Nanobody substitutions against a Pseudomonadales DNA-binding protein

The target, a DNA-binding protein from Pseudomonadales: MDSVRDRALQLIKAVGPKRLSEKGGKNYDRWRNISSEKIRIGTEEIGILAEAFPEYALWLVSGRVEPEGGHRSPDYDEANRNLTDQDAG

The starting nanobody binder, numbered sequentially along its chain: ELQLVESGGGLVQAGGSLTVSCAASGFTLSTYLMGWSRQAPGKERELVAAILTSGLTIYADTVKGRFTISRDNAKNTLYLQMNSLKPEDTAMYYCAKIGDGGDDGPAYWGQGTQVTVSG

Predicted starting complex, target first:
């Protein structure tokens, strides 16, 4: 079962601590320690993520994507970036 | 003891407005990720709005621009203002304590308040 914390960790790992520190709110070492699971994600980090990536905010809190409304996930964007047509095969 | 009590539901005509409320007790709602979920007959429960501890609000596309989530920390109460209501908004509406980001426990809901949109 996927939780808000699991999805937040997925996003942190996908973006990386350097890019996250450039978004503000927390320094590189804080994000690195969260990404390596040395410390737990709190509500402050979830707020930073939702503000920095509004396109992922709904997925972050609910696990649902609604691409027609601009509500995506990192996995959706990765799959969509690698395909120009939807026929993979 | 933790309680979430929804109220304010009722029958409203399409195009109308309604505000539902959720009184929280046993915890301070502003320290948690809170939201409103709804369940229509024969459908799965879906989150329609959430409010983060920072005050940031998040909406499902189906209600964005029509619904507004808010909270009154002094009254420890969560609100959902629903405008431009449609028959498909008919559902039992649940106040939800989604979590604090570090809590993997299941979401907690109240008993719900029925909103019925006719027309």
């Amino acid at each position: 079962m996927d939780s808000v914390r699991d999805r937040a960790l997925q996003l942190i790992k996908a973006v990386g601590p350097k890019r996250l520190s450039e978004k503000g709110g927390k320094n590189y070492d804080r994000w690195r320690n969260i990404s390596s699971e040395k410390i737990r994600i709190g509500t402050e980090e979830i707020g930073i993520l939702a503000e920095a990536f509004p396109e992922y905010a709904l997925w972050l809190v609910s696990g649902r994507v609604e691409p027609e409304g601009g509500h995506r996930s990192p996995d959706y964007d990765e799959a969509n970036r690698n395909l120009t047509d939807q026929d993979a095969g | 003891e933790l309680q979430l009590v929804e109220s304010g539901g009722g029958l409203v005509q399409a195009g109308g407005s309604l505000t539902v409320s959720c009184a929280a007790s046993g915890f301070t709602l502003s320290t948690y990720l809170m939201g409103w979920s709804r369940q229509a007959p024969g459908k799965e429960r879906e989150l329609v709005a959430a409010i983060l501890t920072s005050g940031l609000t998040i909406y499902a596309d189906t209600v964005k621009g029509r619904f507004t989530i808010s909270r009154d920390n002094a009254k420890n109460t969560l609100y959902l203002q629903m405008n431009s209501l449609k028959p498909e908004d008919t559902a039992m509406y649940y106040c939800a304590k989604i979590g604090d980001g570090g809590d993997d426990g299941p979401a907690y809901w109240g008993q719900g308040t029925q909103v019925t949109v006719s027309g």

All structures and outcomes here are computed, and none has been confirmed by experiment.

1. Briefly, what do the binder substitutions Leu33 to Phe and Ile58 to Arg do to binding? Prediction: They impair it, so the starting design remains the template, the best design so far. Its Leu33 (CDR1) rests on target Val4, and its Ile58 (CDR2) on target Ala57, Leu58 and Val61. The candidate cannot be placed reliably. Arginine's charge may suit that nonpolar patch poorly, though either substitution could be responsible.

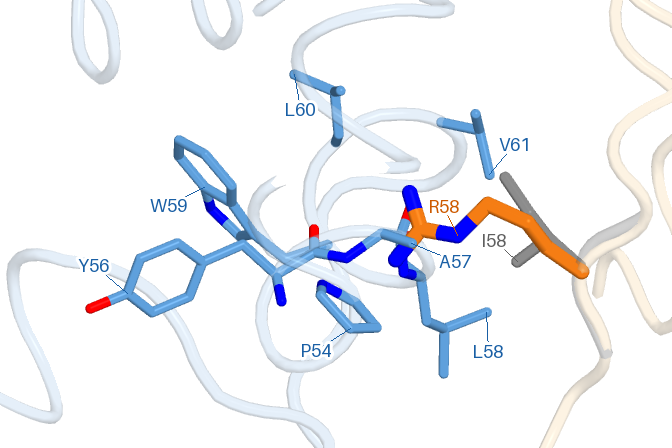
Binder Ile58 to Arg on the template's pose near target Ala57, Leu58 and Val61, with the old side chain gray, the new orange and target residues blue. Each close-up shows one of several predicted models, with close polar atoms joined by dashes; the text counts only contacts that most of the models share.

2. Do Ile58 to Leu and Tyr59 to Phe weaken the interaction? Prediction: Yes, they weaken it. These CDR2 substitutions reshape a packed side chain and remove the hydroxyl from a residue that grazes target Leu58 and His71. Both are conservative, yet no dependable pose emerges to explain the loss.

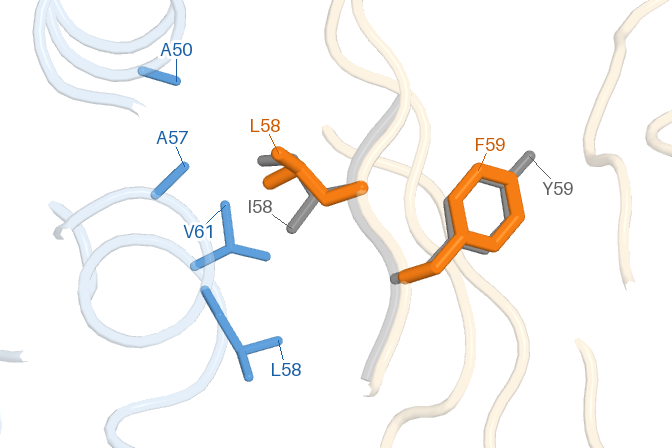
Binder Ile58 to Leu and Tyr59 to Phe, with target Ala50, Ala57, Leu58 and Val61.

3. Is Leu56 to Asp an upgrade? Prediction: No, a downgrade. Binder Leu56 in CDR2 lies against target Ala50 and Glu51, whereas the candidate's placement is uncertain. Aspartate probably sacrifices nonpolar packing while bringing a negative charge near the glutamate.

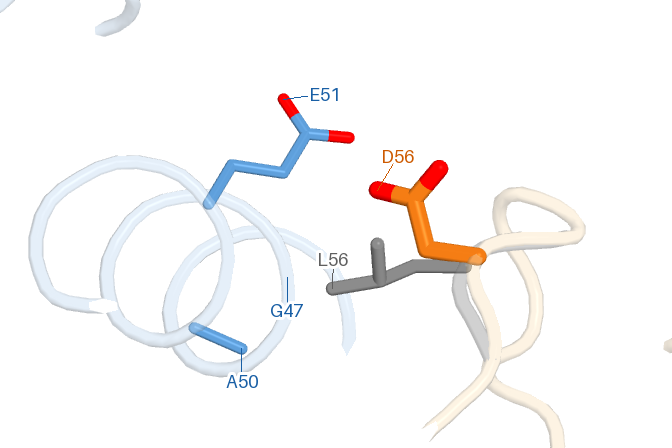
Binder Leu56 to Asp on the template's pose, with target Gly47, Ala50 and Glu51.

4. A candidate should at least match the template. Does Asp103 to Tyr clear that bar? Prediction: No, it falls short. Binder Asp103 in CDR3 brushes target Arg40, and the tyrosine version has no clear binding position. Losing a charge attraction is a plausible cause.

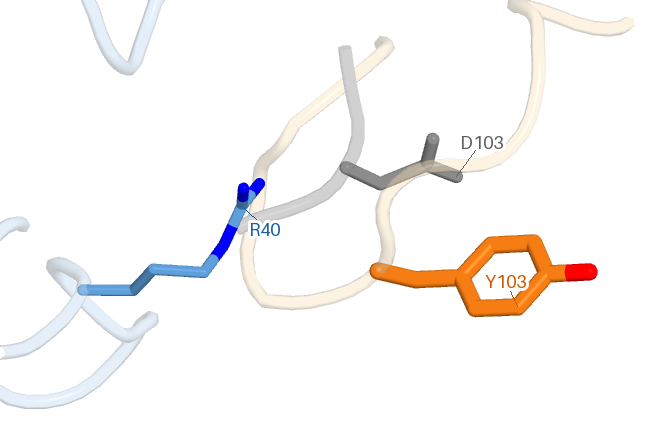
Binder Asp103 to Tyr on the template's pose, with target Arg40.

5. Should Thr53 to Pro with Ile58 to Ala count as a gain of binding? Prediction: No, the pair loses binding. Binder Thr53 in CDR2 lightly touches target Thr43, but the new contacts are unresolved. Proline may strain the loop, and alanine may be too small to replace isoleucine's packing.

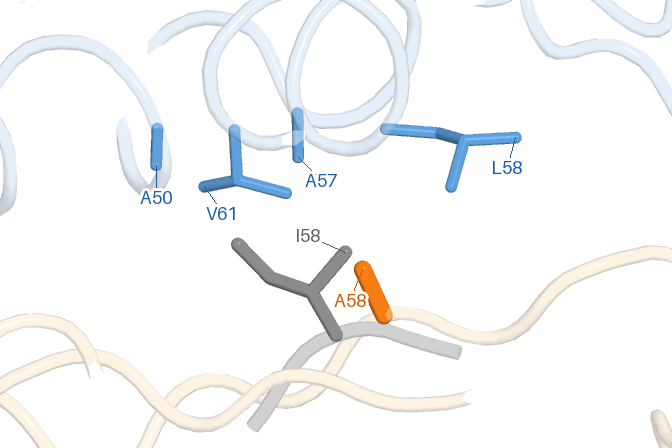
Binder Ile58 to Ala, with target Ala50, Ala57, Leu58 and Val61.

6. How do Ile98 to Ala and Asp100 to Asn look for binding? Prediction: Poor; binding deteriorates. In CDR3, Ile98 skims target Val4 and Val61, and Asp100 skims target Gly42 and Thr43. The candidate lacks a trustworthy pose, and either the lost bulk or the lost charge could matter.

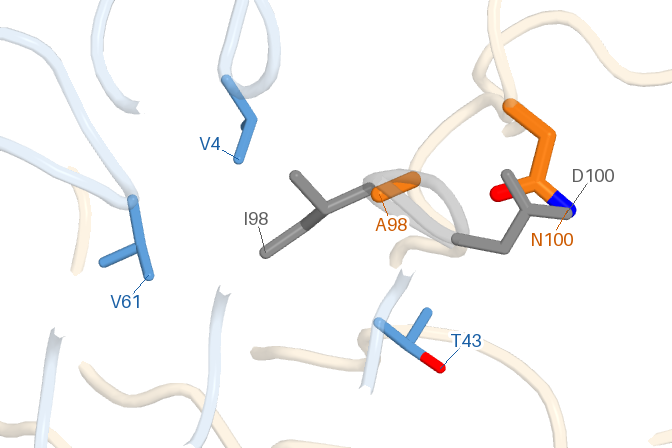
Binder Ile98 to Ala and Asp100 to Asn on the template's pose, with target Val4, Thr43 and Val61.

7. Briefly, what do Ile98 to Thr and Gly101 to Val do to binding? Prediction: They impair it. Binder Gly101 in CDR3 just reaches target Arg5, Gly42, Thr43 and Ile46, while the candidate docks ambiguously. Valine may crowd this spot, and threonine offers the target's valines less nonpolar surface.

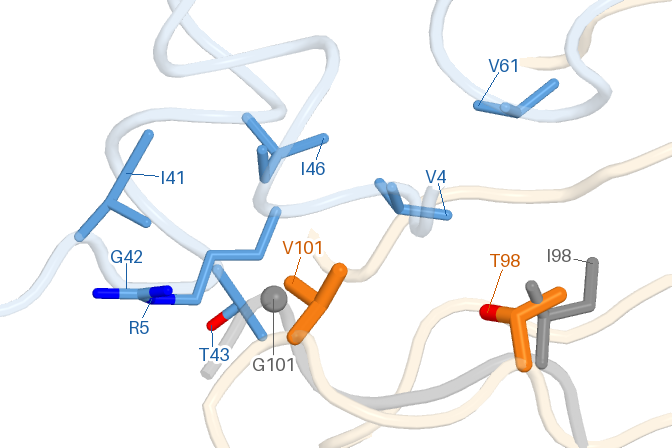
Binder Ile98 to Thr and Gly101 to Val, with target Val4, Arg5, Thr43, Ile46 and Val61.

8. Do Asp100 to Asn and Gly101 to Phe weaken the interaction? Prediction: Yes, it weakens. Both original residues sit near target Gly42 and Thr43, and their replacements cannot be located with confidence. The loop may need its charge, glycine's compactness, or both.

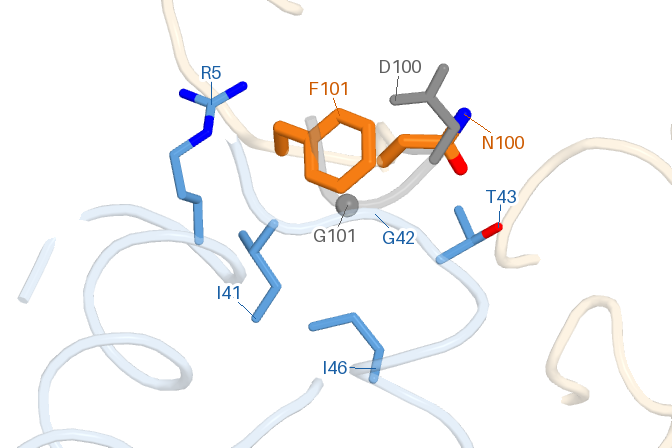
Binder Asp100 to Asn and Gly101 to Phe, with target Arg5, Gly42, Thr43 and Ile46.

9. Is Leu29 to Ile an upgrade? Prediction: No, more of a sidegrade, and the template stays. Neither residue at this CDR1 position contacts the target consistently, which probably explains the indifference.

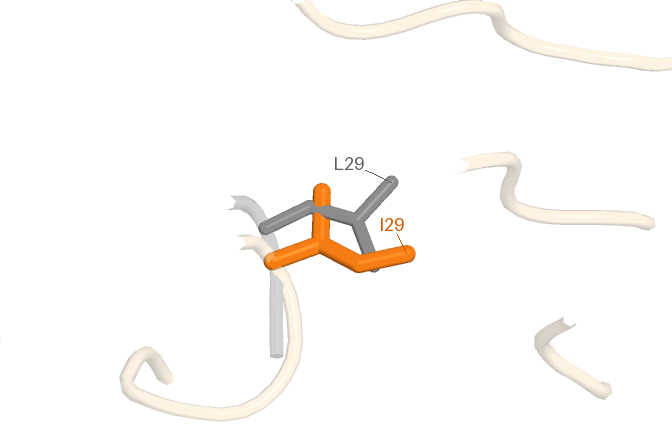
Binder Leu29 to Ile, with no target residue near enough to draw.

10. Is a candidate with Leu52 to Arg and Gly101 to Glu at least as good as the template? Prediction: No, it falls short. Binder Leu52 in CDR2 grazes target Gly47, Ala50 and Val61. No reliable complex results, perhaps because arginine faces a nonpolar surface or glutamate overfills glycine's place.

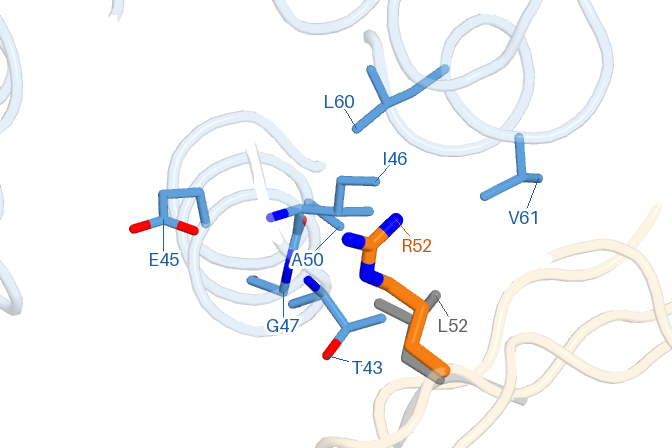
Binder Leu52 to Arg on the template's pose, with target Ile46, Gly47, Ala50 and Val61.

11. Should Thr53 to Asn count as a gain of binding? Prediction: No, it is about neutral, and the template stays. A faint contact with target Thr43 becomes a hydrogen bond, which may only repay the cost of displacing water.

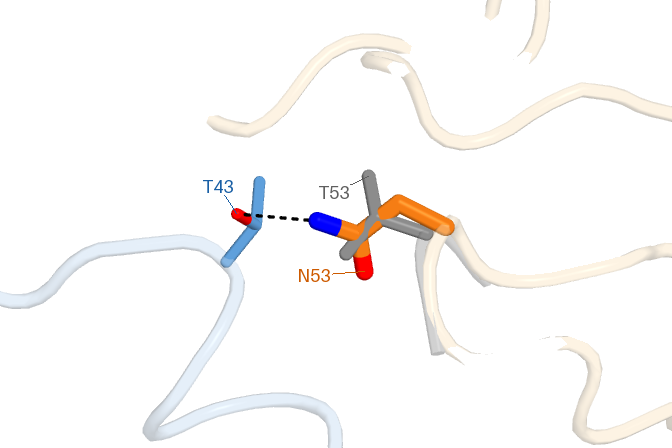
Binder Thr53 to Asn, with target Thr43.

12. How do Thr53 to Ile and Ile58 to Leu look for binding? Prediction: Poor; binding deteriorates. One removes a hydroxyl near target Thr43, and the other shifts the side-chain branch facing target Ala57, Leu58 and Val61. With the resulting pose in doubt, the cause stays open.

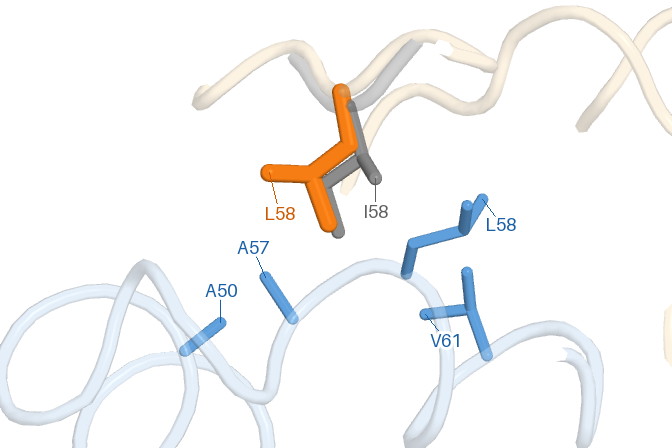
Binder Ile58 to Leu on the template's pose, with target Ala50, Ala57, Leu58 and Val61.

13. Briefly, what do Leu56 to Phe and Asp104 to Val do to binding? Prediction: They improve it, and both enter the template. Binder Phe56 keeps contact with target Glu51 but not Ala50. In CDR3, Asp104 only brushes target Arg40, whereas Val104 settles against target Gly42 and Thr43. Binder Asp100 gains a hydrogen bond to the target Arg5 backbone, and a close approach of like charges between binder Asp61 and target Glu66 disappears. Better seating may explain the gain, though neither substitution is tested alone.

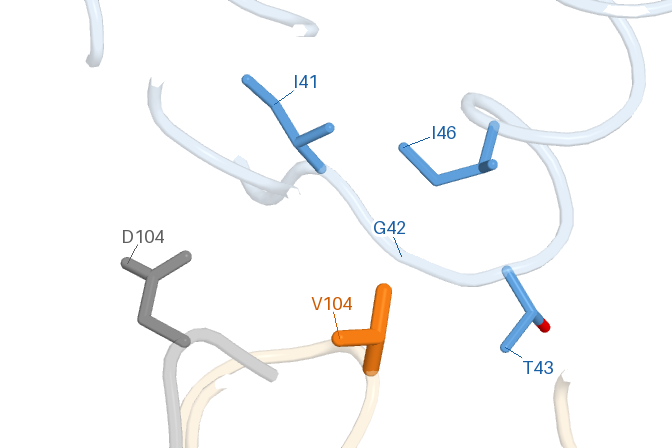
Binder Asp104 to Val, with the earlier binder overlaid on the candidate's pose near target Ile41, Gly42, Thr43 and Ile46.

14. Do Ile58 to Val and Asp100 to Glu weaken the interaction? Prediction: Yes, they weaken it. Valine meets the same target residues as isoleucine. Glutamate forms a salt bridge with target Arg40 but gives up aspartate's packing against target Ser3 and its bond to the Arg5 backbone. Binder Asp103 also loses its bond to the target Ile41 backbone, suggesting a costly shift in CDR3.

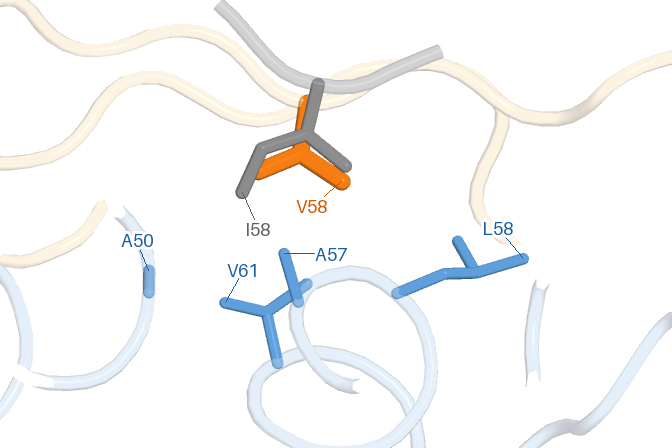
Binder Ile58 to Val, with target Ala50, Ala57, Leu58 and Val61.

15. Does Ser54 to Asn with Ile58 to Val at least match the template? Prediction: Yes, it surpasses the template and replaces it. In CDR2, Asn54 retains serine's hydrogen bond to target Glu51, and also lies against target Gly47 and bonds to its backbone. Binder Val58 keeps target Ala57 and Leu58 but releases Val61, while binder Thr31 and Thr53 gain hydrogen bonds to target Thr43. The richer polar network may help, but the substitutions' effects cannot be separated.

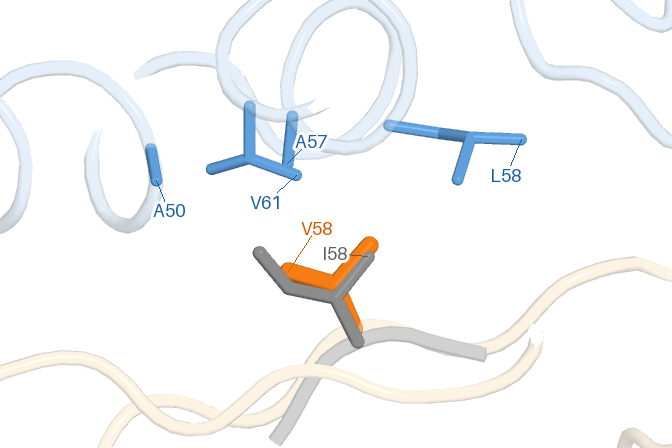
Binder Ile58 to Val beside target Ala50, Ala57, Leu58 and Val61.

16. Is Asp100 to Glu alone at least as good as the template? Prediction: No, it falls short. Glutamate touches target Thr43 instead of Ser3 and the Arg5 backbone, and binder Asp103 loses a salt bridge with target Arg5. Charge is unchanged, so the extra length is the likely problem.

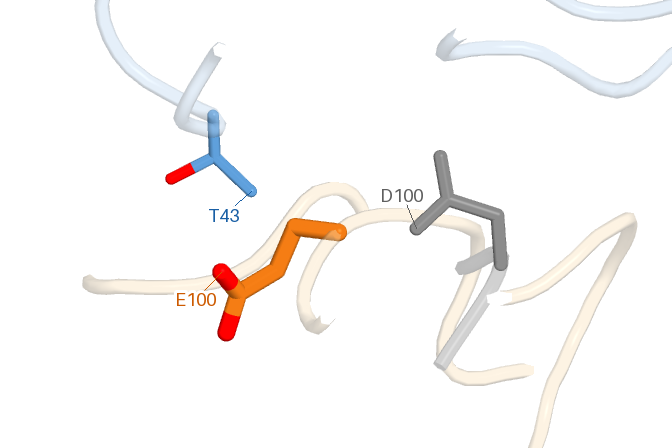
Binder Asp100 to Glu, with the template overlaid on the candidate's pose near target Thr43.

17. Should Val58 to Leu with Asp100 to Glu count as a gain of binding? Prediction: No, it loses binding by a wide margin. Leucine reaches target Val61, but glutamate again abandons target Ser3 and Arg5, and hydrogen bonds to target Thr43 and His71 vanish. Since Asp100 to Glu alone costs less, leucine probably adds to the damage, perhaps by displacing its neighbors.

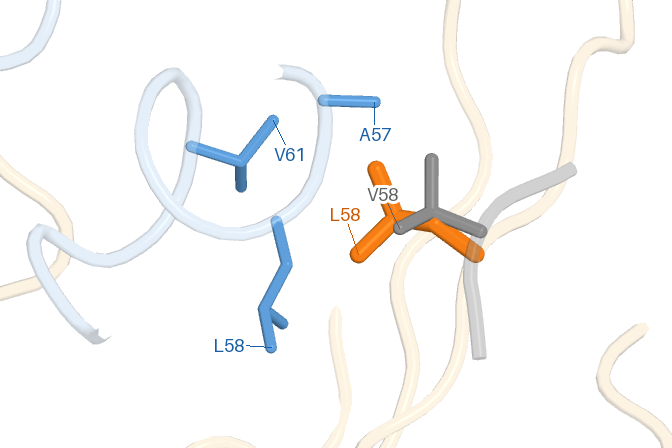
Binder Val58 to Leu, with target Ala57, Leu58 and Val61.

18. How does Leu52 to Phe look for binding? Prediction: Promising; binding improves, and the substitution is kept. Leucine rests only on target Gly47, whereas phenylalanine spans target Ile46, Gly47, Ala50, Ala57 and Val61. The ring apparently covers this nonpolar helical surface well enough to outweigh some packing lost by binder Leu33 and Val104.

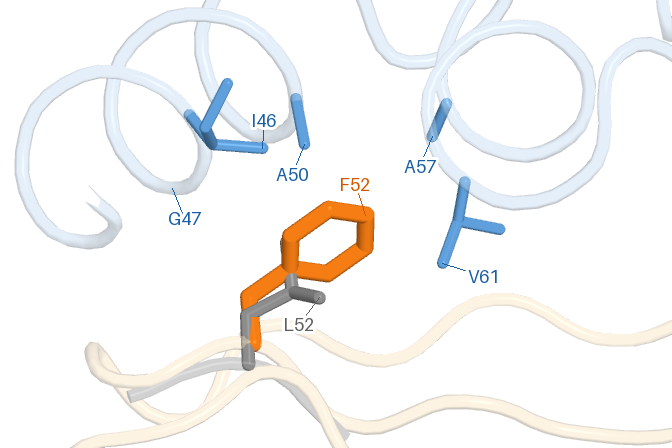
Binder Leu52 to Phe, with target Ile46, Gly47, Ala50, Ala57 and Val61.

Candidate 18 is the best overall, carrying Leu52 to Phe, Ser54 to Asn, Leu56 to Phe, Ile58 to Val and Asp104 to Val. Its interface is confidently modelled, and it is predicted to bind far better than the starting design.

Its sequence: ELQLVESGGGLVQAGGSLTVSCAASGFTLSTYLMGWSRQAPGKERELVAAIFTNGFTVYADTVKGRFTISRDNAKNTLYLQMNSLKPEDTAMYYCAKIGDGGDVGPAYWGQGTQVTVSG

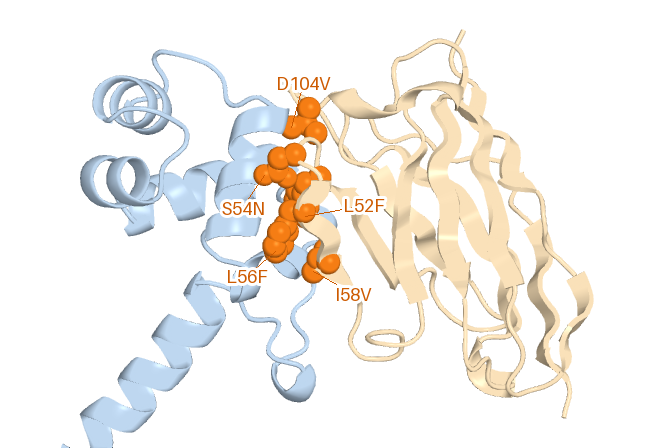
The final complex, with the target pale blue, the binder pale orange and the substituted side chains as orange spheres.

For this target, the predictions favor a nonpolar CDR2 face against the helices that carry target Ile46, Ala50, Ala57, Leu58 and Val61. That means phenylalanine at binder position 52, the only gain traced to a single substitution, another ring at 56, and valine or isoleucine at 58. Binder Leu47, Ala50 and Ile98 add packing against target Val61.

Around this core, the favored design has hydrogen bonds from binder Thr31 and Thr53 to target Thr43, and from binder Asn54 to target Gly47 and Glu51. In CDR3, the predictions favor a short aspartate at 100 beside the target's N-terminal backbone, an aspartate at 103 for target Arg40, and valine at 104 against target Ile46.

They argue against aspartate at binder position 56, glutamate at 100 and tyrosine at 103. On the weaker evidence of paired substitutions, they also discourage arginine at 52 or 58, leucine or alanine at 58, shrinking Ile98, and replacing Gly101 with a bulkier residue.